Interviewer: What surface does this antibody Fv cover on its target, a DUF4248 domain-containing protein from Bacteroides?

The target sequence is: MKHSEFVVKCYNKQELAQIYFPDLTIRASVNKLRRWMRRCKPLMDEILSTDFHPKTKAFFVREVRLITYYLGKPGDL

The starting heavy and light chains are: VH: EVQLVQSGAEVKKPGESLKISCKGSGYDFTYYLIGWVRQMPGKGLEWMGMIVIKNGKAYYSEKFKVQVTISADKSISTAYLQWSSLKASDTAMYYCARYEFDHWTYLDYWGQGTLVTVSS VL: DIVMTQTPLSLSVTPGQPASISCRSSQSLLDSDGFTVLHWYLQKPGQSPQLLIYEVSNRFSGVPDRFSGSGSGTDFTLKISRVEAEDVGVYYCMQSLDDPDTFGQGTKVEIK

Designer: It covers helices and adjoining loops, where lysines and arginines lie alongside nonpolar side chains. Every structure and ranking here expresses a computational prediction of that interface, with no laboratory measurement behind it. Numbering is sequential along each chain.

Interviewer: With the start as the working design, what comes of heavy-chain p.Tyr31Trp in CDR-H1 plus p.Tyr59Glu in CDR-H2?

Designer: The design ranks lower. Tyr31 rests against target Lys41 and Leu48 and hydrogen-bonds to Asp45, while Tyr59 covers target His53 and Pro54. The variant has no reliable placement, so I cannot tell whether the bulkier ring or the new charge is responsible.

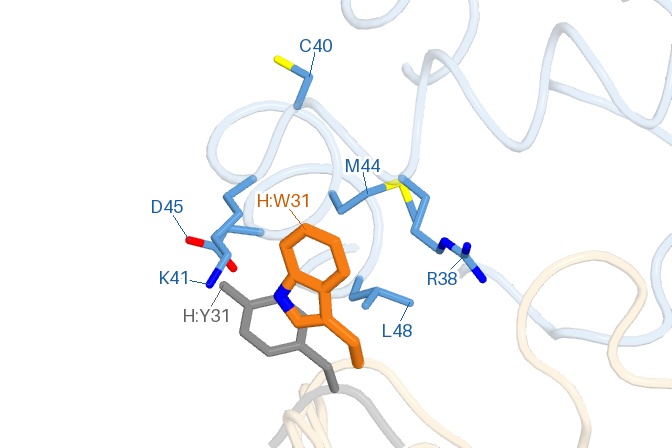
Heavy-chain p.Tyr31Trp is shown with the old side chain gray, the new one orange, and target residues including Lys41, Asp45 and Leu48 blue. Dashes in these pictures mark polar contacts in a single prediction; a bond that most other predictions lack is treated as absent in the text.

Interviewer: And heavy-chain p.Lys54Gly, in CDR-H2?

Designer: It ranks about the same, so lysine stays. Lys54 lies against target Asp45 and Leu48, forming a salt bridge with the former; glycine only grazes Leu48. New hydrogen bonds, from heavy-chain Asn55 to target Leu48 and heavy-chain His103 to target Asn31, may compensate.

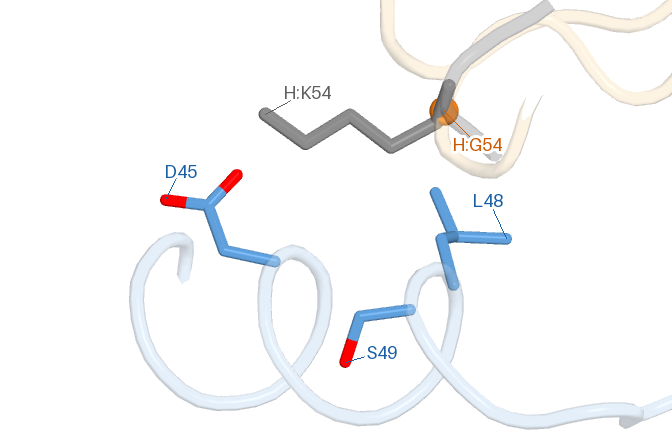
Heavy-chain p.Lys54Gly appears beside target Asp45, Leu48 and Ser49.

Interviewer: What about heavy-chain p.Val52Asp in CDR-H2 with p.His103Asp in CDR-H3?

Designer: That pair ranks far lower. Originally Val52 meets target Pro54 and His103 meets target Arg34; afterward, the arrangement is uncertain. Burying a carboxylate against proline could be costly, though neither edit is isolated.

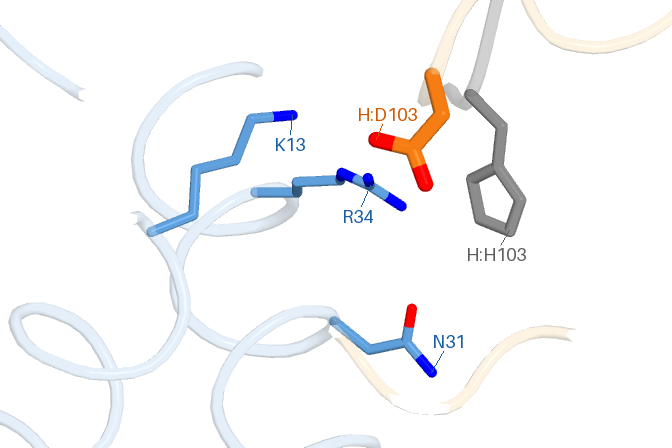
Heavy-chain p.His103Asp is overlaid on the earlier design's pose, near target Lys13, Asn31 and Arg34.

Interviewer: How do light-chain p.Ser32Asp in CDR-L1 and p.Asp101Arg in CDR-L3 fare?

Designer: Together they rank lower. Ser32 only brushes target Gln14, Ile26 and Lys57, whereas Asp101 makes a salt bridge with target Lys55. Arginine might repel that lysine, but with paired edits and no dependable structure, this remains an inference.

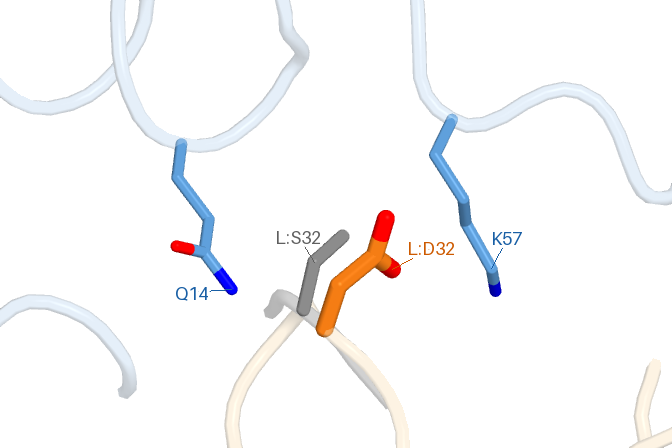
Light-chain p.Ser32Asp is drawn with target Gln14 and Lys57.

Interviewer: What does heavy-chain p.Asn55Leu do in CDR-H2?

Designer: It sends the design far lower in rank. Asn55 hydrogen-bonds to the target backbone at Leu48 and Thr50 and touches Ser49. Leucine is similar in size but lacks the amide, and the variant cannot be placed confidently. Those polar contacts probably anchor the loop.

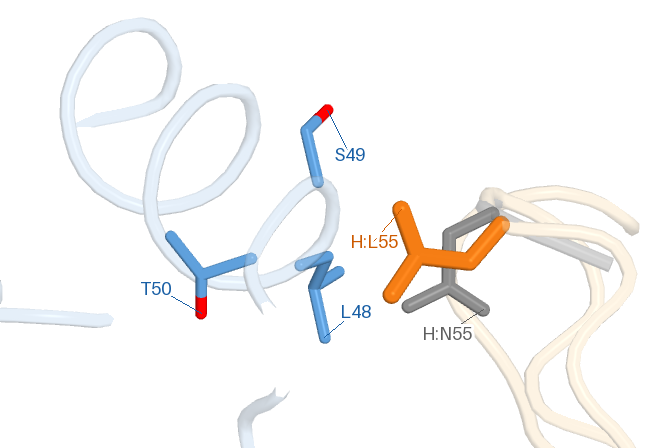
Heavy-chain p.Asn55Leu is superimposed on the earlier design's pose beside target Leu48, Ser49 and Thr50.

Interviewer: And light-chain p.Asp33Tyr, in CDR-L1?

Designer: This one ranks lower. Asp33 sits against target Lys13 and Val30 and pairs its charge with Arg34. Tyrosine's contacts are unresolved, but a large neutral ring cannot supply that salt bridge, which may explain the drop.

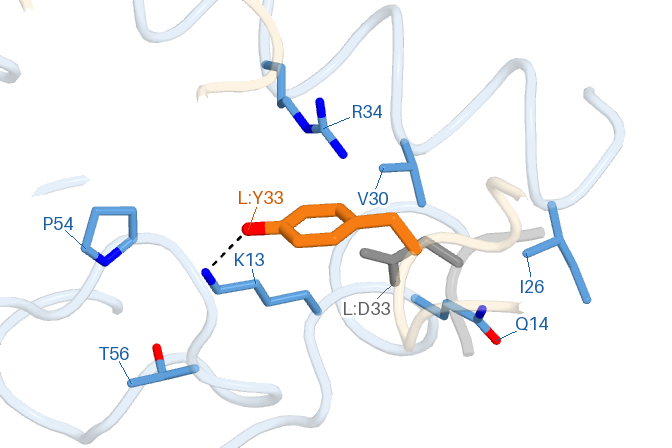
Light-chain p.Asp33Tyr is shown among target residues including Lys13, Val30 and Arg34.

Interviewer: What happens when heavy-chain p.Lys54Phe accompanies p.Asn55Leu?

Designer: The combination ranks far lower. It removes the side chains that bond to target Asp45 and the backbone of Leu48 and Thr50, and no trustworthy pose emerges. Since p.Asn55Leu alone also falls steeply, phenylalanine evidently offers no rescue.

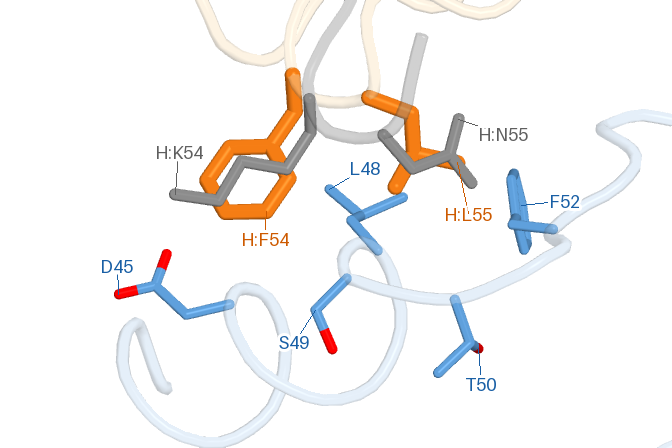
Heavy-chain p.Lys54Phe and p.Asn55Leu appear with target Asp45, Leu48, Ser49, Thr50 and Phe52.

Interviewer: How about light-chain p.Gly34Glu with p.Phe35Asn, both in CDR-L1?

Designer: The ranking is essentially unchanged, and the start remains the working design. Phe35 spreads over target Arg27, Val30 and Asn31; asparagine instead hydrogen-bonds to Arg27. Position 34 merely skims the target either way. A polar contact may be offsetting lost packing.

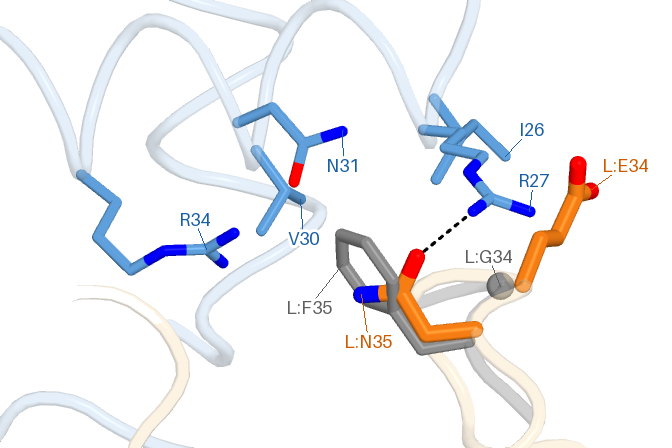
Light-chain p.Gly34Glu and p.Phe35Asn are drawn near target Ile26, Arg27, Val30 and Asn31.

Interviewer: What follows from heavy-chain p.Phe101Tyr, in CDR-H3?

Designer: It ranks higher and becomes the working design. Like phenylalanine, tyrosine lies against target Arg38, but it also hydrogen-bonds to that residue's backbone and engages Arg38 through its own backbone. Neighbouring heavy-chain Asp102 gains a backbone hydrogen bond to target Arg34. The added hydroxyl plausibly secures the loop while preserving the ring's packing.

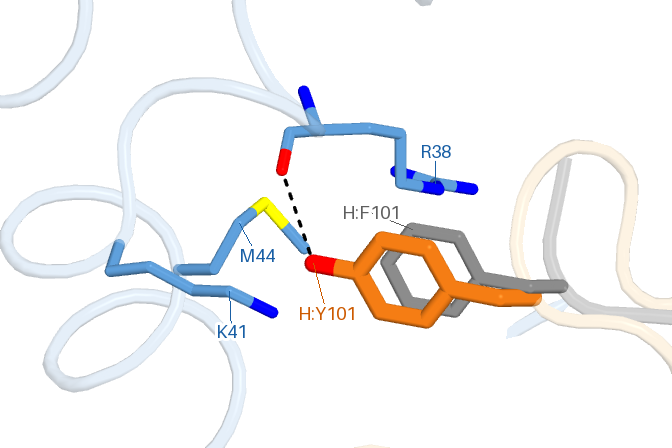
Heavy-chain p.Phe101Tyr is shown beside target Arg38, Lys41 and Met44.

Interviewer: On that background, what about heavy-chain p.Trp104Phe, in the same loop?

Designer: It ranks about level, so tryptophan stays. Trp104 touches target Arg38, Met44, Leu48, Phe52 and Pro54, and phenylalanine reaches all but Met44. The smaller aromatic seems sufficient for this largely nonpolar patch.

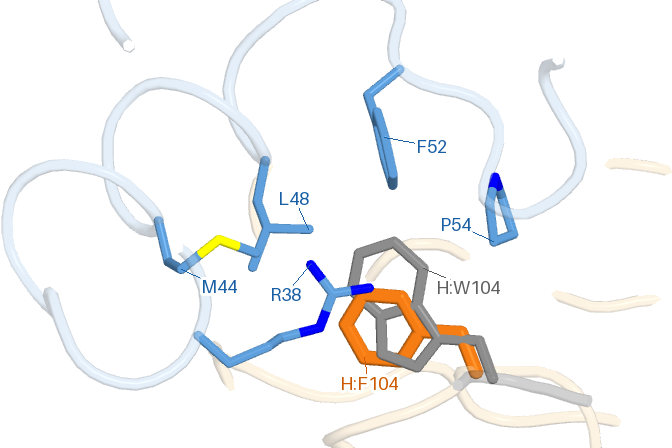
Heavy-chain p.Trp104Phe appears among target Arg38, Met44, Leu48, Phe52 and Pro54.

Interviewer: And next door, heavy-chain p.His103Tyr?

Designer: That ranks lower than the working design. His103 both leans on and hydrogen-bonds to target Arg34. Tyrosine keeps the packing but bonds to target Asn31 instead, suggesting that the larger ring fits less well beside the arginine.

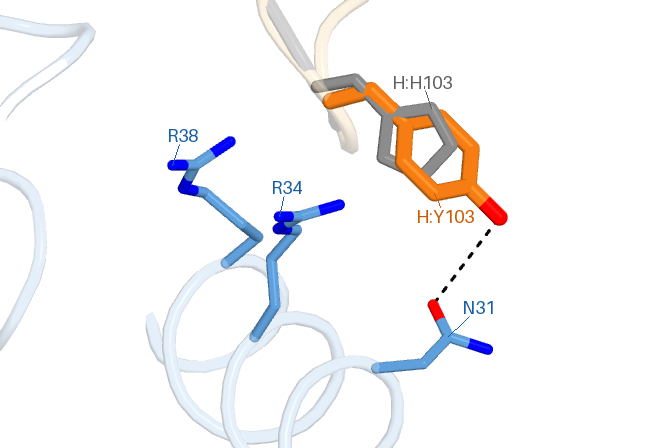
Heavy-chain p.His103Tyr is drawn with target Asn31, Arg34 and Arg38.

Interviewer: Where does heavy-chain p.Val52Glu with light-chain p.Gly34Trp land?

Designer: Far lower in the ranking. Val52 contacts target Pro54, and in the working design Gly34's backbone hydrogen-bonds to target Arg27. The new contacts cannot be read reliably. Charge against proline, bulk replacing a flexible glycine, or both could be at fault.

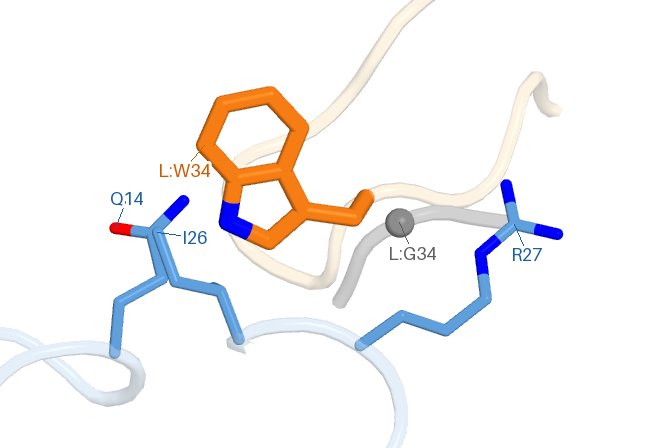
Light-chain p.Gly34Trp is shown near target Gln14, Ile26 and Arg27.

Interviewer: What is the effect of heavy-chain p.Tyr59Asn?

Designer: The design ranks lower. Tyrosine spans target His53 and Pro54, whereas asparagine touches and hydrogen-bonds to His53 alone. Heavy-chain Lys57 gains a salt bridge to target Asp51, yet the ring's broader coverage appears to matter more.

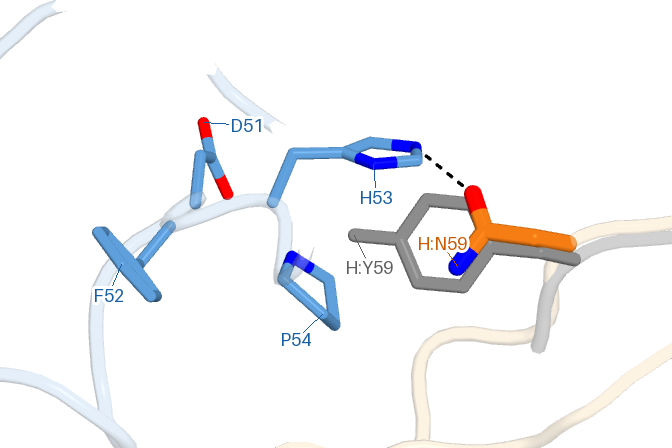
Heavy-chain p.Tyr59Asn appears alongside target Asp51, Phe52, His53 and Pro54.

Interviewer: How does heavy-chain p.His103Gln compare?

Designer: Glutamine ranks lower, and histidine stays. The new side chain still lies against target Arg34 but lacks histidine's hydrogen bond to it. It may occupy the space without repaying the cost of burying a polar group.

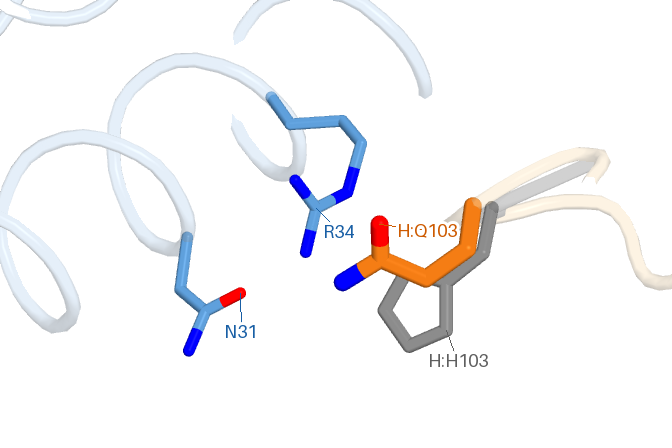
Heavy-chain p.His103Gln is drawn beside target Asn31 and Arg34.

Interviewer: What about heavy-chain p.Tyr31Phe together with p.His103Ser?

Designer: The pair ranks higher, and both edits enter the working design. Phe31 gives up tyrosine's hydrogen bond to target Asp45, keeps its packing against Lys41 and Asp45, and adds Met44. Ser103 loses histidine's hold on target Arg34, scarcely reaching it or Arg38. Better nonpolar contact or relief from crowding could explain the gain, but neither edit can be credited separately.

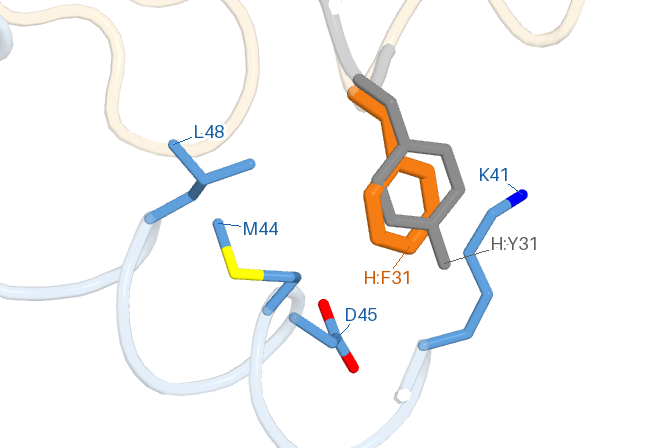
Heavy-chain p.Tyr31Phe is shown with target Lys41, Met44, Asp45 and Leu48.

Interviewer: And light-chain p.Val37Tyr, in CDR-L1?

Designer: It ranks higher and is carried forward. Valine makes no consistent contact, while the longer tyrosine hydrogen-bonds to target Arg34. Elsewhere, heavy-chain Lys57 and light-chain Asp31 gain salt bridges to target Asp51 and Lys57 respectively, and heavy-chain Asp102 loses its bridge to Arg34. The extra reach probably helps, perhaps along with these shifts.

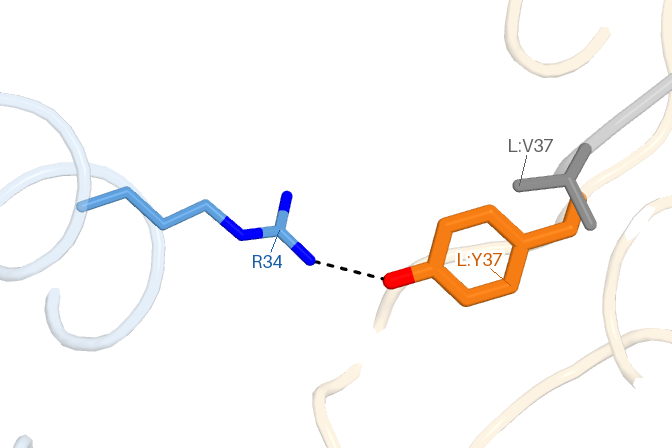
Light-chain p.Val37Tyr appears next to target Arg34.

Interviewer: What does heavy-chain p.Phe31Gly give?

Designer: A design that ranks lower, so phenylalanine stays. Its ring covers target Lys41, Met44 and Asp45, while glycine maintains no contact. Leaving that stretch of helix uncovered is the likely cost.

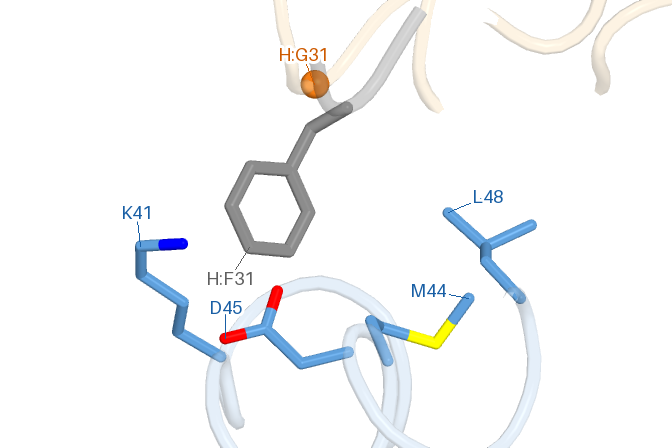
Heavy-chain p.Phe31Gly is drawn with target Lys41, Met44, Asp45 and Leu48.

Interviewer: Which design ranks highest overall?

Designer: The one carrying heavy-chain p.Tyr31Phe, p.Phe101Tyr and p.His103Ser with light-chain p.Val37Tyr. It ranks far higher than the start, and its interface is confidently predicted.

Its sequence is: VH: EVQLVQSGAEVKKPGESLKISCKGSGYDFTFYLIGWVRQMPGKGLEWMGMIVIKNGKAYYSEKFKVQVTISADKSISTAYLQWSSLKASDTAMYYCARYEYDSWTYLDYWGQGTLVTVSS VL: DIVMTQTPLSLSVTPGQPASISCRSSQSLLDSDGFTYLHWYLQKPGQSPQLLIYEVSNRFSGVPDRFSGSGSGTDFTLKISRVEAEDVGVYYCMQSLDDPDTFGQGTKVEIK

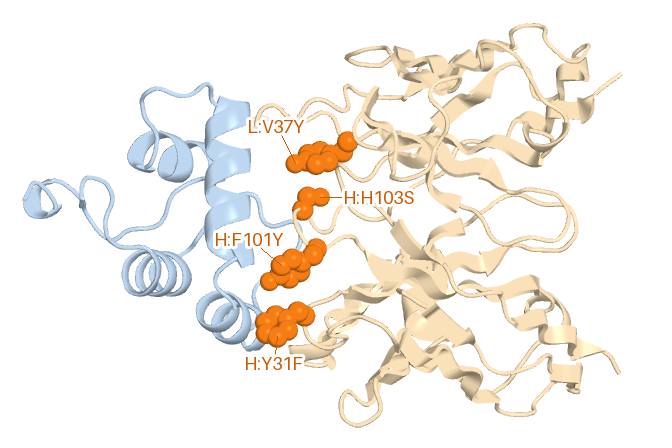
The whole final complex shows the target in pale blue, the binder in pale orange, and side chains differing from the start as orange spheres.

Interviewer: So what does this target want from a binder?

Designer: The predictions favor heavy-chain aromatics across the site: Phe31 against target Met44, Tyr59 over target His53 and Pro54, Tyr101 bonding to target Arg38, and tryptophan or phenylalanine at 104 against target Leu48 and Phe52. They strongly favor heavy-chain Asn55, which bonds to the target backbone, over leucine.

Around the target's positive charges, they favor acids and hydrogen-bonding groups: light-chain Asp33 and Tyr37 at target Arg34, with light-chain Asp99 and Asp101 retained at target Lys55. Heavy-chain position 54 tolerates glycine, and light-chain positions 34 and 35 accept glutamate and asparagine together.

They disfavor stripping the ring from heavy-chain 31 or 59, and placing tyrosine or glutamine at heavy-chain 103, where the top design has a small serine. Acids at heavy-chain 52 and arginine at light-chain 101 also look worth avoiding, although that evidence comes only from paired edits.